# Substitutions in a minibinder against a Streptomyces RidA family protein

The target is a RidA family protein from an unclassified Streptomyces.

Target sequence: MTEKITRINPDQLHHTPGYHHVTVVEAGRTAHLAGQCPLDRNGDLVGPGSFEEQTDQVVANASVALAAVSAQPHHVVRSVIYVRSDDRDVLGATWDRLTNSAIGPAFTTASTLLGVTQLGFSGQLVELDLTVALPD

Starting binder sequence: SNYLSDEQLAKVLKAVGENFVELYQLAEAESEEDLDNVIEAMRLFVRVSGGSLSVEDLTDEQIETIEKVAEEFGL

A model of the two together, with the target as the first chain:
């Protein structure tokens, strides 16, 4: 049987903290989610000053976006995580919180974690950019 | 209102998290209010499971939302 999504970690590349170096997707429909931000339905920031609360809000928002296209977290085939910090411990804690969250399987795919100087909304500390291979 | 123990509330939240896509679809077909409640319950599950919120600290409004979801969807 041919799986729609195949995750590969070549032995010649470094061991990862849960993501895969390569994710292969068979032909099909793709959903590109807008960057998920820690805003509530009214567009107000949740958890000012808190990486933890903002990460939780982004996870909840990503969950809504996935549900809207009938996708599970394991259908995510690319993730990019933006964290407004130059502190690697903050980046690592954010990664750990995401991988242990309700959408943790989304971070077993090809993933990129970046510290950035700023994000688009006032007070924003975290953003998720997800690409989804839709189930048929 | 407030019929569920903390243990039962946590169990409902876990069920919401585990079945979110299905509950989202069922609630969307029922009403905007049901969908809002299911989404809020998922947000509470994420915060509780992540550790930024304890079940014992849920407000009466949050508990009411969870209980409505449990009753409406048989959780």
């Amino acid at each position: 049987m041919t799986e729609k999504i195949t995750r590969i970690n070549p032995d010649q590349l470094h061991h990862t903290p849960g993501y895969h170096h390569v994710t292969v997707v068979e032909a099909g429909r793709t959903a590109h989610l807008a960057g998920q931000c820690p805003l509530d339905r009214n567009g107000d920031l949740v958890g000012p000053g808190s990486f933890e609360e903002q990460t939780d809000q982004v996870v909840a928002n990503a969950s809504v976006a996935l549900a809207a296209v009938s996708a599970q977290p394991h259908h995510v085939v690319r993730s990019v995580i933006y964290v407004r910090s130059d502190d690697r411990d903050v980046l690592g804690a954010t990664w750990d919180r995401l991988t242990n969250s309700a959408i943790g399987p989304a971070f077993t795919t090809a993933s990129t974690l970046l510290g950035v100087t700023q994000l688009g909304f006032s007070g924003q500390l975290v953003e998720l950019d997800l690409t989804v291979a839709l189930p048929d | 209102s407030n019929y569920l123990s903390d243990e039962q509330l946590a169990k409902v939240l876990k069920a919401v998290g585990e079945n979110f896509v299905e509950l989202y679809q069922l609630a969307e077909a029922e009403s905007e209010e049901d969908l809002d409640n299911v989404i809020e319950a998922m947000r509470l599950f994420v915060r509780v499971s992540g550790g930024s919120l304890s079940v014992e600290d849920l407000t009466d409004e949050q508990i009411e939302t969870i209980e409505k979801v449990a009753e409406e969807f048989g959780l």

All structures and outcomes described here were computed, not measured by experiment.

Step 1. The starting design, as the current lead, received tryptophan in place of Ile39, a residue on its second helix that rested against the target's Val64. In simulations of the complex, the variant was predicted to bind far less favorably. No reliable pose emerged, and the likely explanation is that an indole ring was too bulky for a spot that suited a compact aliphatic side chain.

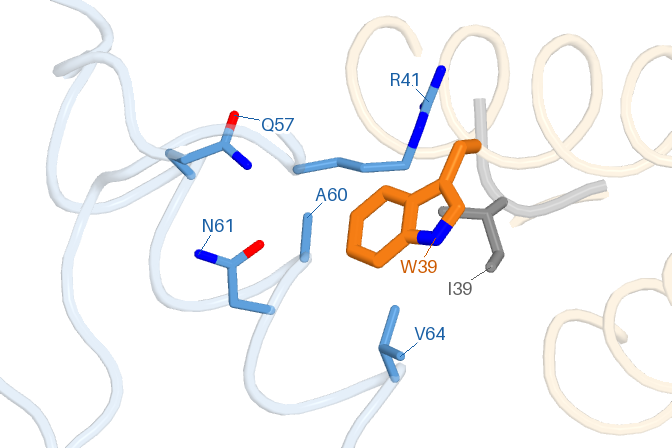
Tryptophan in place of Ile39 near the target's Ala60, Asn61 and Val64, with the old side chain gray, the new one orange and target residues blue. These views use one predicted model apiece and draw its polar contacts as dashes; the description keeps to bonds found in a majority of the models.

Step 2. Lysine went in place of Phe20, whose ring reached from the binder's first helix to the target's Ser63, Val64 and Ala67. This binder was computed to bind much worse than the current lead. Its position on the target became uncertain, probably because a flexible, charged chain was a poor cover for this largely nonpolar patch.

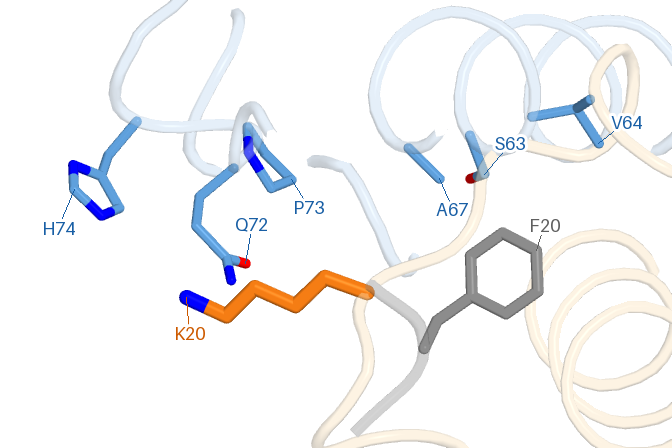
Lysine in place of Phe20, overlaid on the earlier pose beside the target's Ser63, Val64 and Ala67.

Step 3. Methionine in place of Val21 was paired with alanine in place of Ser52. The valine had touched the target's Ala67, Ser70 and Gln72, while the serine, in a binder loop, had hydrogen-bonded to the target's Asp56. Together the substitutions produced far looser predicted binding, with no dependable pose. Alanine cannot make that side-chain bond and methionine needs more room than valine, so either could have been responsible.

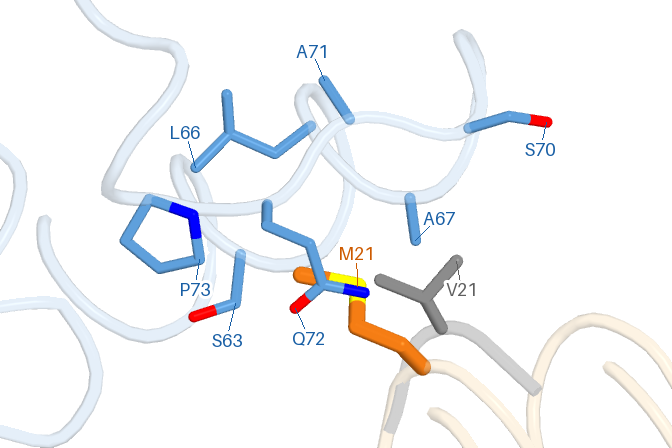
Methionine in place of Val21, with the target's Ala67, Ser70 and Gln72.

Step 4. Histidine in place of Phe20 came with phenylalanine in place of Tyr24, altering the binder's rings over the target's Ser63, Val64 and Ala67 and over its Ala67 and Ala68, respectively. The variant was predicted to bind far less favorably than the current lead and could not be placed with confidence. A smaller, more polar ring at position 20 may have packed poorly, though the loss of the tyrosine hydroxyl was not tested separately.

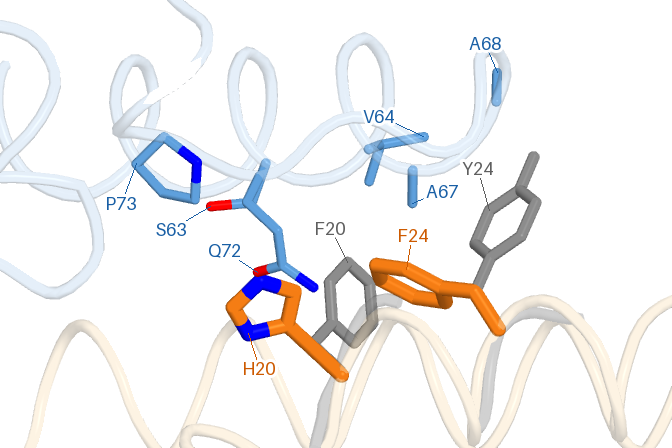
Histidine in place of Phe20 and phenylalanine in place of Tyr24, overlaid on the earlier pose by the target's Val64, Ala67 and Ala68.

Step 5. The binder took tyrosine in place of Val21, tyrosine in place of Glu32 and lysine in place of Phe45. On the target, the valine had met Ala67, Ser70 and Gln72, the glutamate had formed a salt bridge with Arg41, and the phenylalanine had leaned on Ala102. Computed binding compared very unfavorably with the current lead, and the pose was unresolved. Added bulk at position 21 and the missing charge pair were both plausible causes.

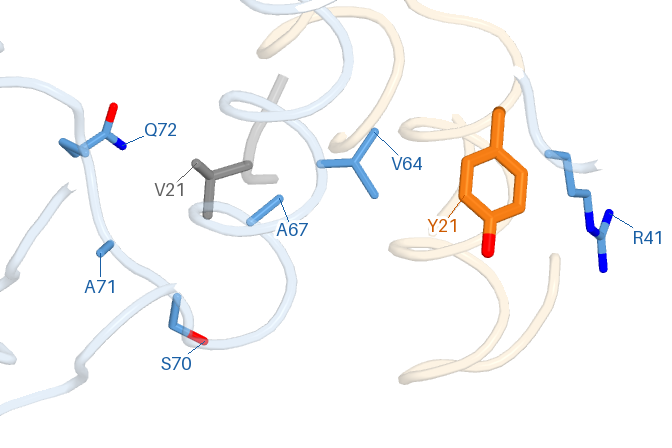
Tyrosine in place of Val21, overlaid on the earlier pose near the target's Ala67, Ser70 and Gln72.

Step 6. Arginine in place of Phe20 again changed the binder's cover for the target's Ser63, Val64 and Ala67. It produced much looser modelled binding and no trustworthy pose. Although the guanidinium group is flat, it is charged and strongly hydrated, and like lysine it apparently could not stand in for a hydrophobic ring.

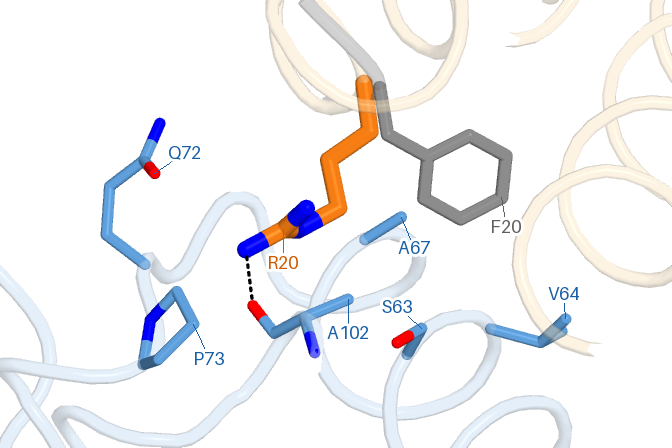
Arginine in place of Phe20, with the target's Ser63, Val64 and Ala67.

Step 7. The first helix received serine in place of Gly17, which had no steady target contact, and histidine in place of Gln25, which had hydrogen-bonded to the target's Ser70. In simulations, the variant was predicted to bind more favorably, and it became the current lead. Ser17 only grazed the target's Ala102, whereas His25 kept the bond to Ser70 and added one to the backbone of the target's Ala67. That made histidine the likelier contributor, although this pair alone could not prove it.

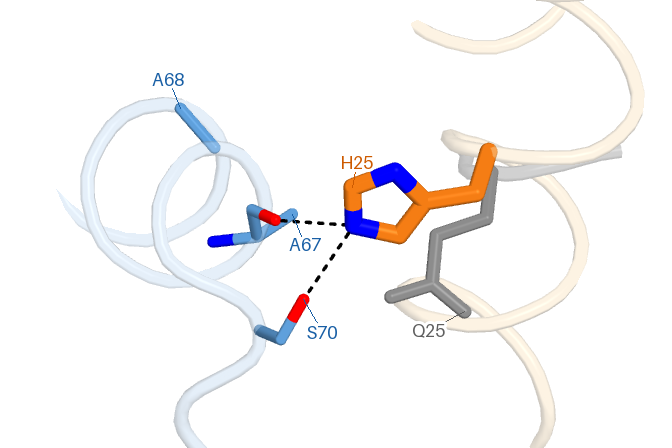
Histidine in place of Gln25, with the target's Ala67, Ala68 and Ser70.

Step 8. Threonine was put in place of Val21, which in the current lead lay against the target's Ala67 and Ser70. The resulting binder was computed to bind less well. Thr21 still touched Ser70 and gained a hydrogen bond to the target's Gln72, but lost the packing on Ala67. The two side chains are nearly the same shape, so a nonpolar methyl seems to have been worth more here than a hydroxyl.

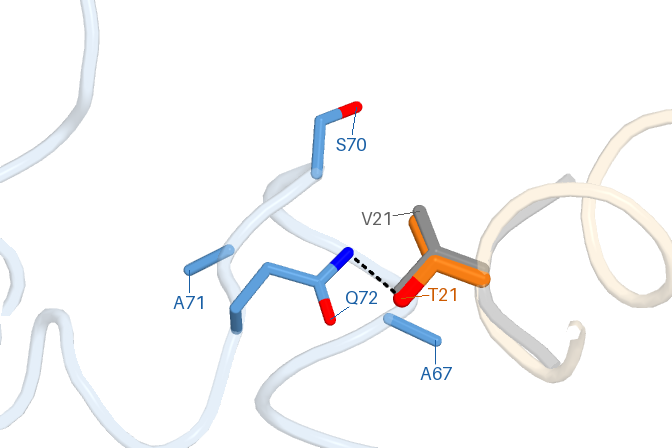
Threonine in place of Val21, with the target's Ala67, Ser70 and Gln72.

Step 9. The second helix took leucine in place of Asp36, isoleucine in place of Arg43 and leucine in place of Arg47. The old residues had, respectively, formed a salt bridge with the target's Arg41, packed against its Ala60 and brushed its Asp56. The set produced far looser predicted binding. Each new side chain packed on the same partner, but Arg41 lost its salt bridges to both Asp36 and the binder's untouched Glu32. Hydrophobic contact with charged residues was probably poor compensation, though no substitution was isolated.

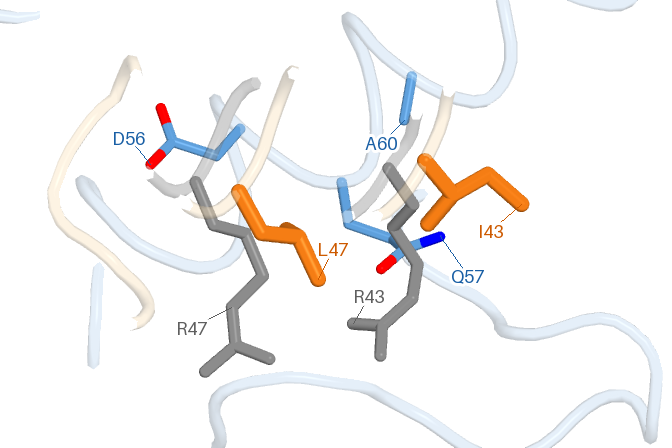
Isoleucine in place of Arg43 and leucine in place of Arg47, with the target's Asp56, Gln57 and Ala60.

Step 10. Glutamine went back in place of His25, which had bonded to the target's Ser70 and Ala67 backbone, while the binder's Ser17 stayed. The variant was predicted to bind less favorably than the current lead. Gln25 retained only the bond to Ser70. This reversal showed that histidine itself contributed, plausibly because its compact ring was positioned to engage both partners.

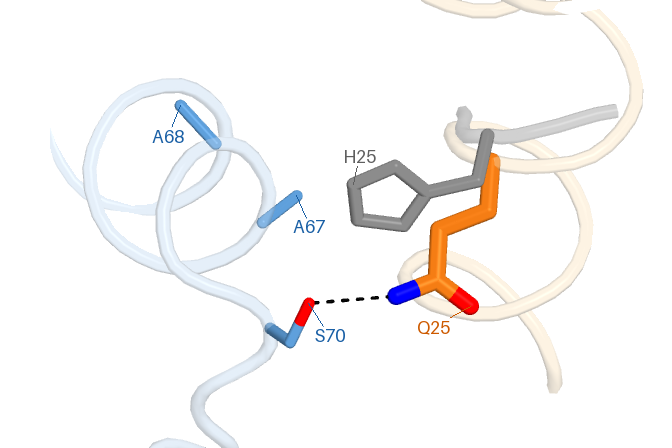
Glutamine in place of His25, with the target's Ala67, Ala68 and Ser70.

Step 11. Tyrosine in place of His25 put a larger ring where the binder bonded to the target's Ala67 and Ser70. Computed binding was much poorer than for the current lead. Yet Tyr25 hydrogen-bonded to the backbone of the target's Ala67, Ala68 and Ser70, and also bonded to and packed against Ser70 itself. These contacts did not explain the loss, a reminder that more hydrogen bonds need not mean a better design.

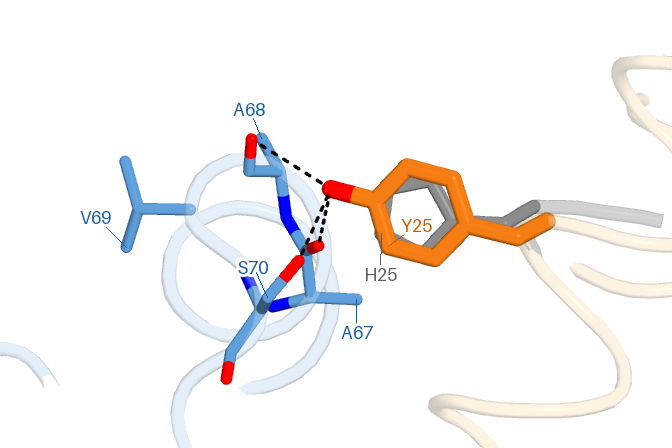
Tyrosine in place of His25, with the target's Ala67, Ala68, Val69 and Ser70.

Step 12. Lysine in place of Arg43, which rested on the target's Ala60, was combined with valine in place of Gly51, a binder loop residue in faint contact with the target's Arg97. The pair produced far looser modelled binding, without a credible pose. Lysine preserved the charge, so suspicion fell on the valine, which resists backbone angles that glycine adopts easily, but the effects could not be separated.

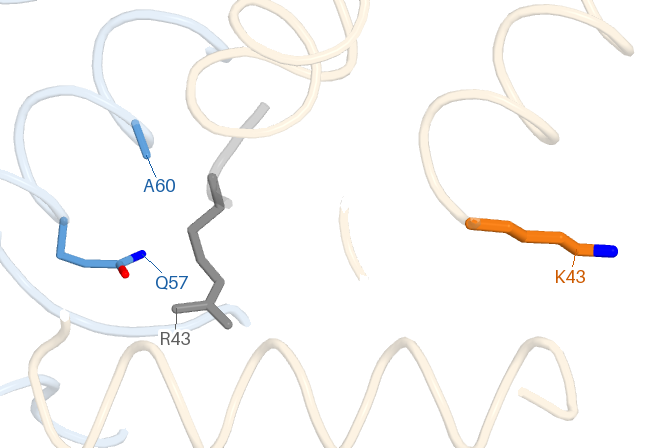
Lysine in place of Arg43, overlaid on the earlier pose beside the target's Gln57 and Ala60.

Step 13. Serine was placed in the second helix instead of Met42, which had lain against the target's Ser63. In simulations, the variant was predicted to bind far less favorably than the current lead, and its placement was unreliable. Serine probably left empty the space that the long, nonpolar methionine had filled, and may also have weakened the binder's own packing.

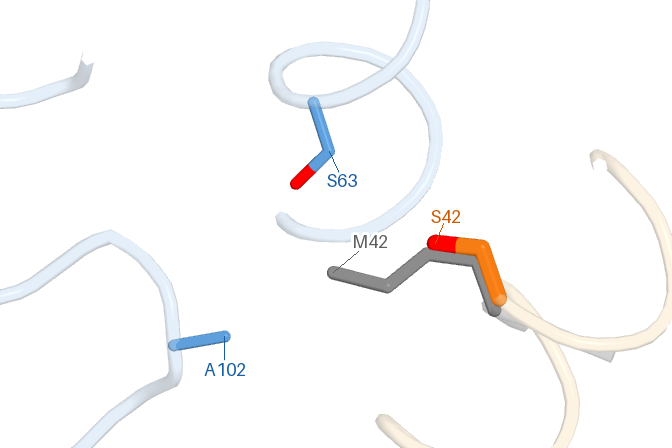
Serine in place of Met42, with the target's Ser63 and Ala102.

Step 14. The binder received valine in place of Ser17, serine in place of Phe20 and glycine in place of Glu32. On the target, the old residues had grazed Ala102, covered Ser63, Val64 and Ala67, and paired with Arg41, respectively. The variant was computed to bind much worse and had no well-defined pose. Losing the ring fitted the earlier results at position 20, but losing the salt bridge could also have mattered.

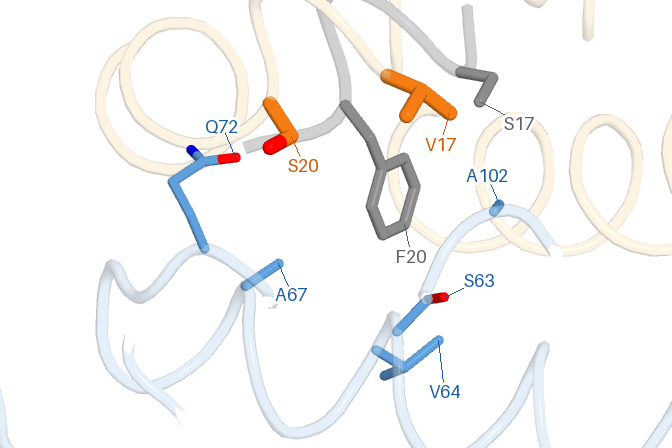
Serine in place of Phe20 and valine in place of Ser17, with the target's Ser63, Val64, Ala67 and Ala102.

Step 15. Tryptophan in place of Phe20 enlarged the binder's ring over the target's Ser63, Val64 and Ala67. It produced about equivalent predicted binding, and the current lead kept phenylalanine. Trp20 packed on the same residues and added a hydrogen bond to the backbone of Ser63, with no evident net gain. A large hydrophobic ring appeared to be what this patch required.

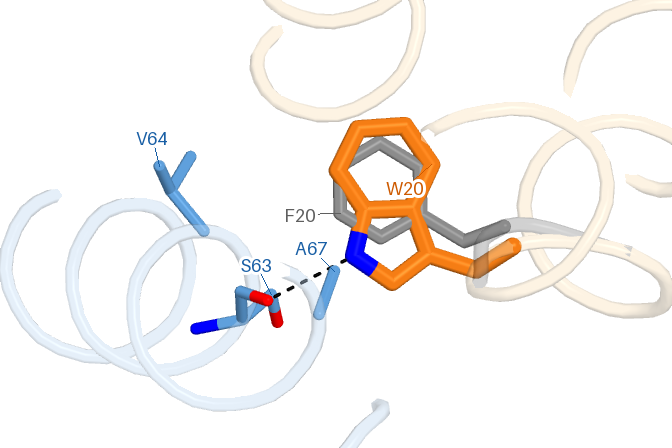
Tryptophan in place of Phe20, with the target's Ser63, Val64 and Ala67.

Step 16. Threonine went in place of Arg43, the binder residue lying over the target's Ala60. The variant was predicted to bind more favorably and became the current lead. Thr43 kept that contact, and the binder's Arg47, a helical turn away, gained a hydrogen bond to the target's Gln57. Removing a long, positive neighbor may have freed Arg47 to reach it. The earlier isoleucine and lysine had come with other substitutions, so they offered no clean comparison.

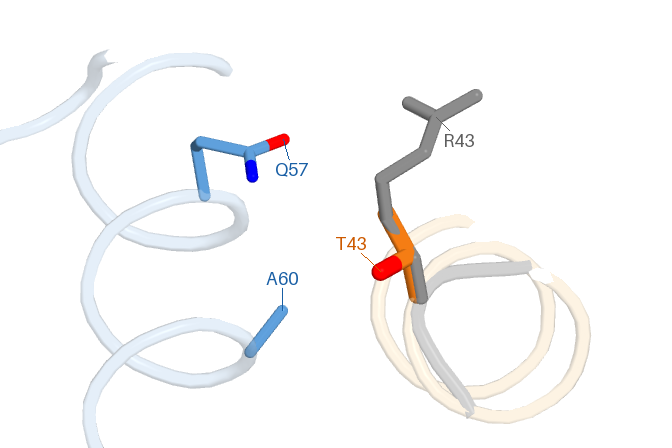
Threonine in place of Arg43, with the target's Gln57 and Ala60.

Step 17. The binder took alanine in place of Phe45, serine in place of Gly50 and lysine in place of Glu72. The phenylalanine by now only skimmed the target's Ala102, the glycine backbone bonded to the target's Arg97, and the glutamate, on the third helix, had no steady target contact. Computed binding compared favorably with the current lead, and all three substitutions were carried forward. Ser50 hydrogen-bonded to both Asp56 and Arg97 of the target, while Ala45 and Lys72 made no lasting contact. The serine offered the most visible explanation, but was never tested alone.

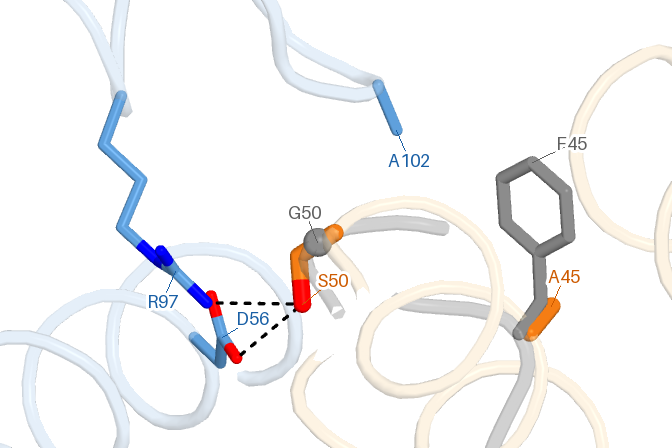
Serine in place of Gly50 and alanine in place of Phe45, with the target's Asp56, Arg97 and Ala102.

Step 18. Arginine in place of Tyr24, tyrosine in place of Glu32 and alanine in place of Ser50 were introduced together. The old residues had packed on the target's Ala67 and Ala68, paired with its Arg41, and bonded to its Asp56 and Arg97, respectively. The combination produced far looser modelled binding, and no convincing pose was found. Aromatic packing, a charge pair and a bonding hydroxyl had all been altered, so the blame could not be assigned.

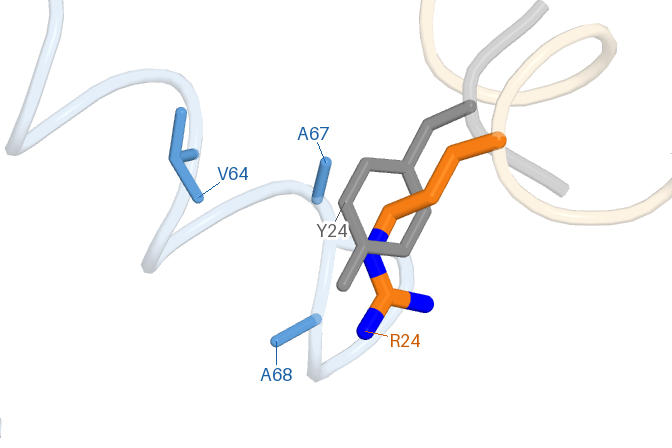
Arginine in place of Tyr24, with the target's Val64, Ala67 and Ala68.

Step 19. Aspartate went in place of Ser52, the binder loop residue that hydrogen-bonded to the target's Asp56. In simulations, the variant was predicted to bind far less favorably than the current lead. Asp52 sat close to the target's Glu53 and Asp56, and the bond from the binder's Arg47 to the target's Gln57 disappeared. Trading a hydrogen-bond donor for a like charge probably repelled this acidic patch and disturbed the neighboring contact.

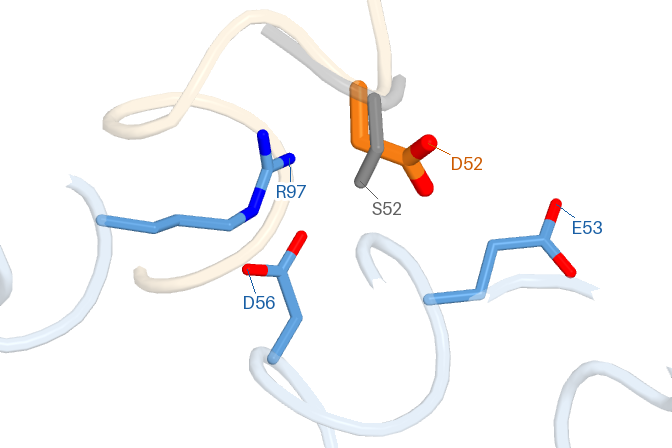
Aspartate in place of Ser52, with the target's Glu53, Asp56 and Arg97.

The best design overall came from step 17 and differed from the start by Ser17, His25, Thr43, Ala45, Ser50 and Lys72. It was predicted to bind far better than the starting design, with a confidently modelled interface.

Final binder sequence: SNYLSDEQLAKVLKAVSENFVELYHLAEAESEEDLDNVIEAMTLAVRVSSGSLSVEDLTDEQIETIEKVAEKFGL

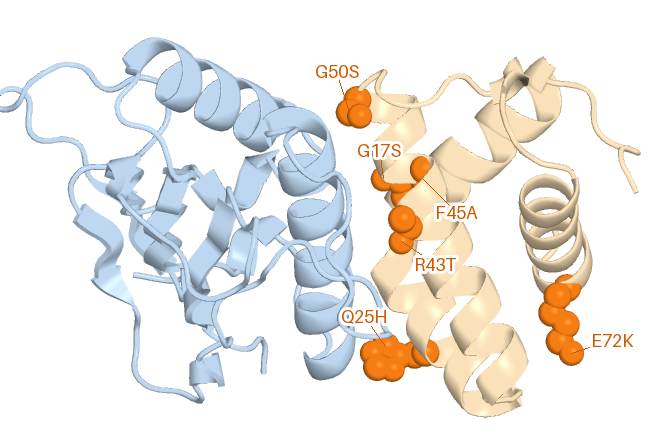
The whole final complex, with the target pale blue, the binder pale orange and the side chains that differ from the start as orange spheres.

The predictions favored a binder that covered the target's helical face from Ala60 to Ala68 with well-fitted, mostly nonpolar side chains. On the binder, that meant phenylalanine or tryptophan at position 20, valine at 21, isoleucine at 39 and methionine at 42. Tyr24 and Val46 completed the cover, though neither was varied alone, and threonine did better than arginine at 43.

Around this center, the favored design matched the target's polar groups. Its His25 engaged the target's Ser70 and Ala67 backbone, its acidic Glu32 and Asp36 paired with the target's Arg41, and its Arg47 reached the target's Gln57. Small hydroxyl side chains at binder positions 50 and 52 met the target's Asp56, with Ser50 also bonding to its Arg97. Support for the acidic pair and Ser50 came only from combined substitutions.

The predictions argued against positive charge at binder position 20, a hydroxyl at 21, tyrosine at 25, tryptophan at 39, serine at 42 and negative charge at 52. An added hydrogen bond was no guarantee of better computed binding, especially where it came at the expense of nonpolar packing.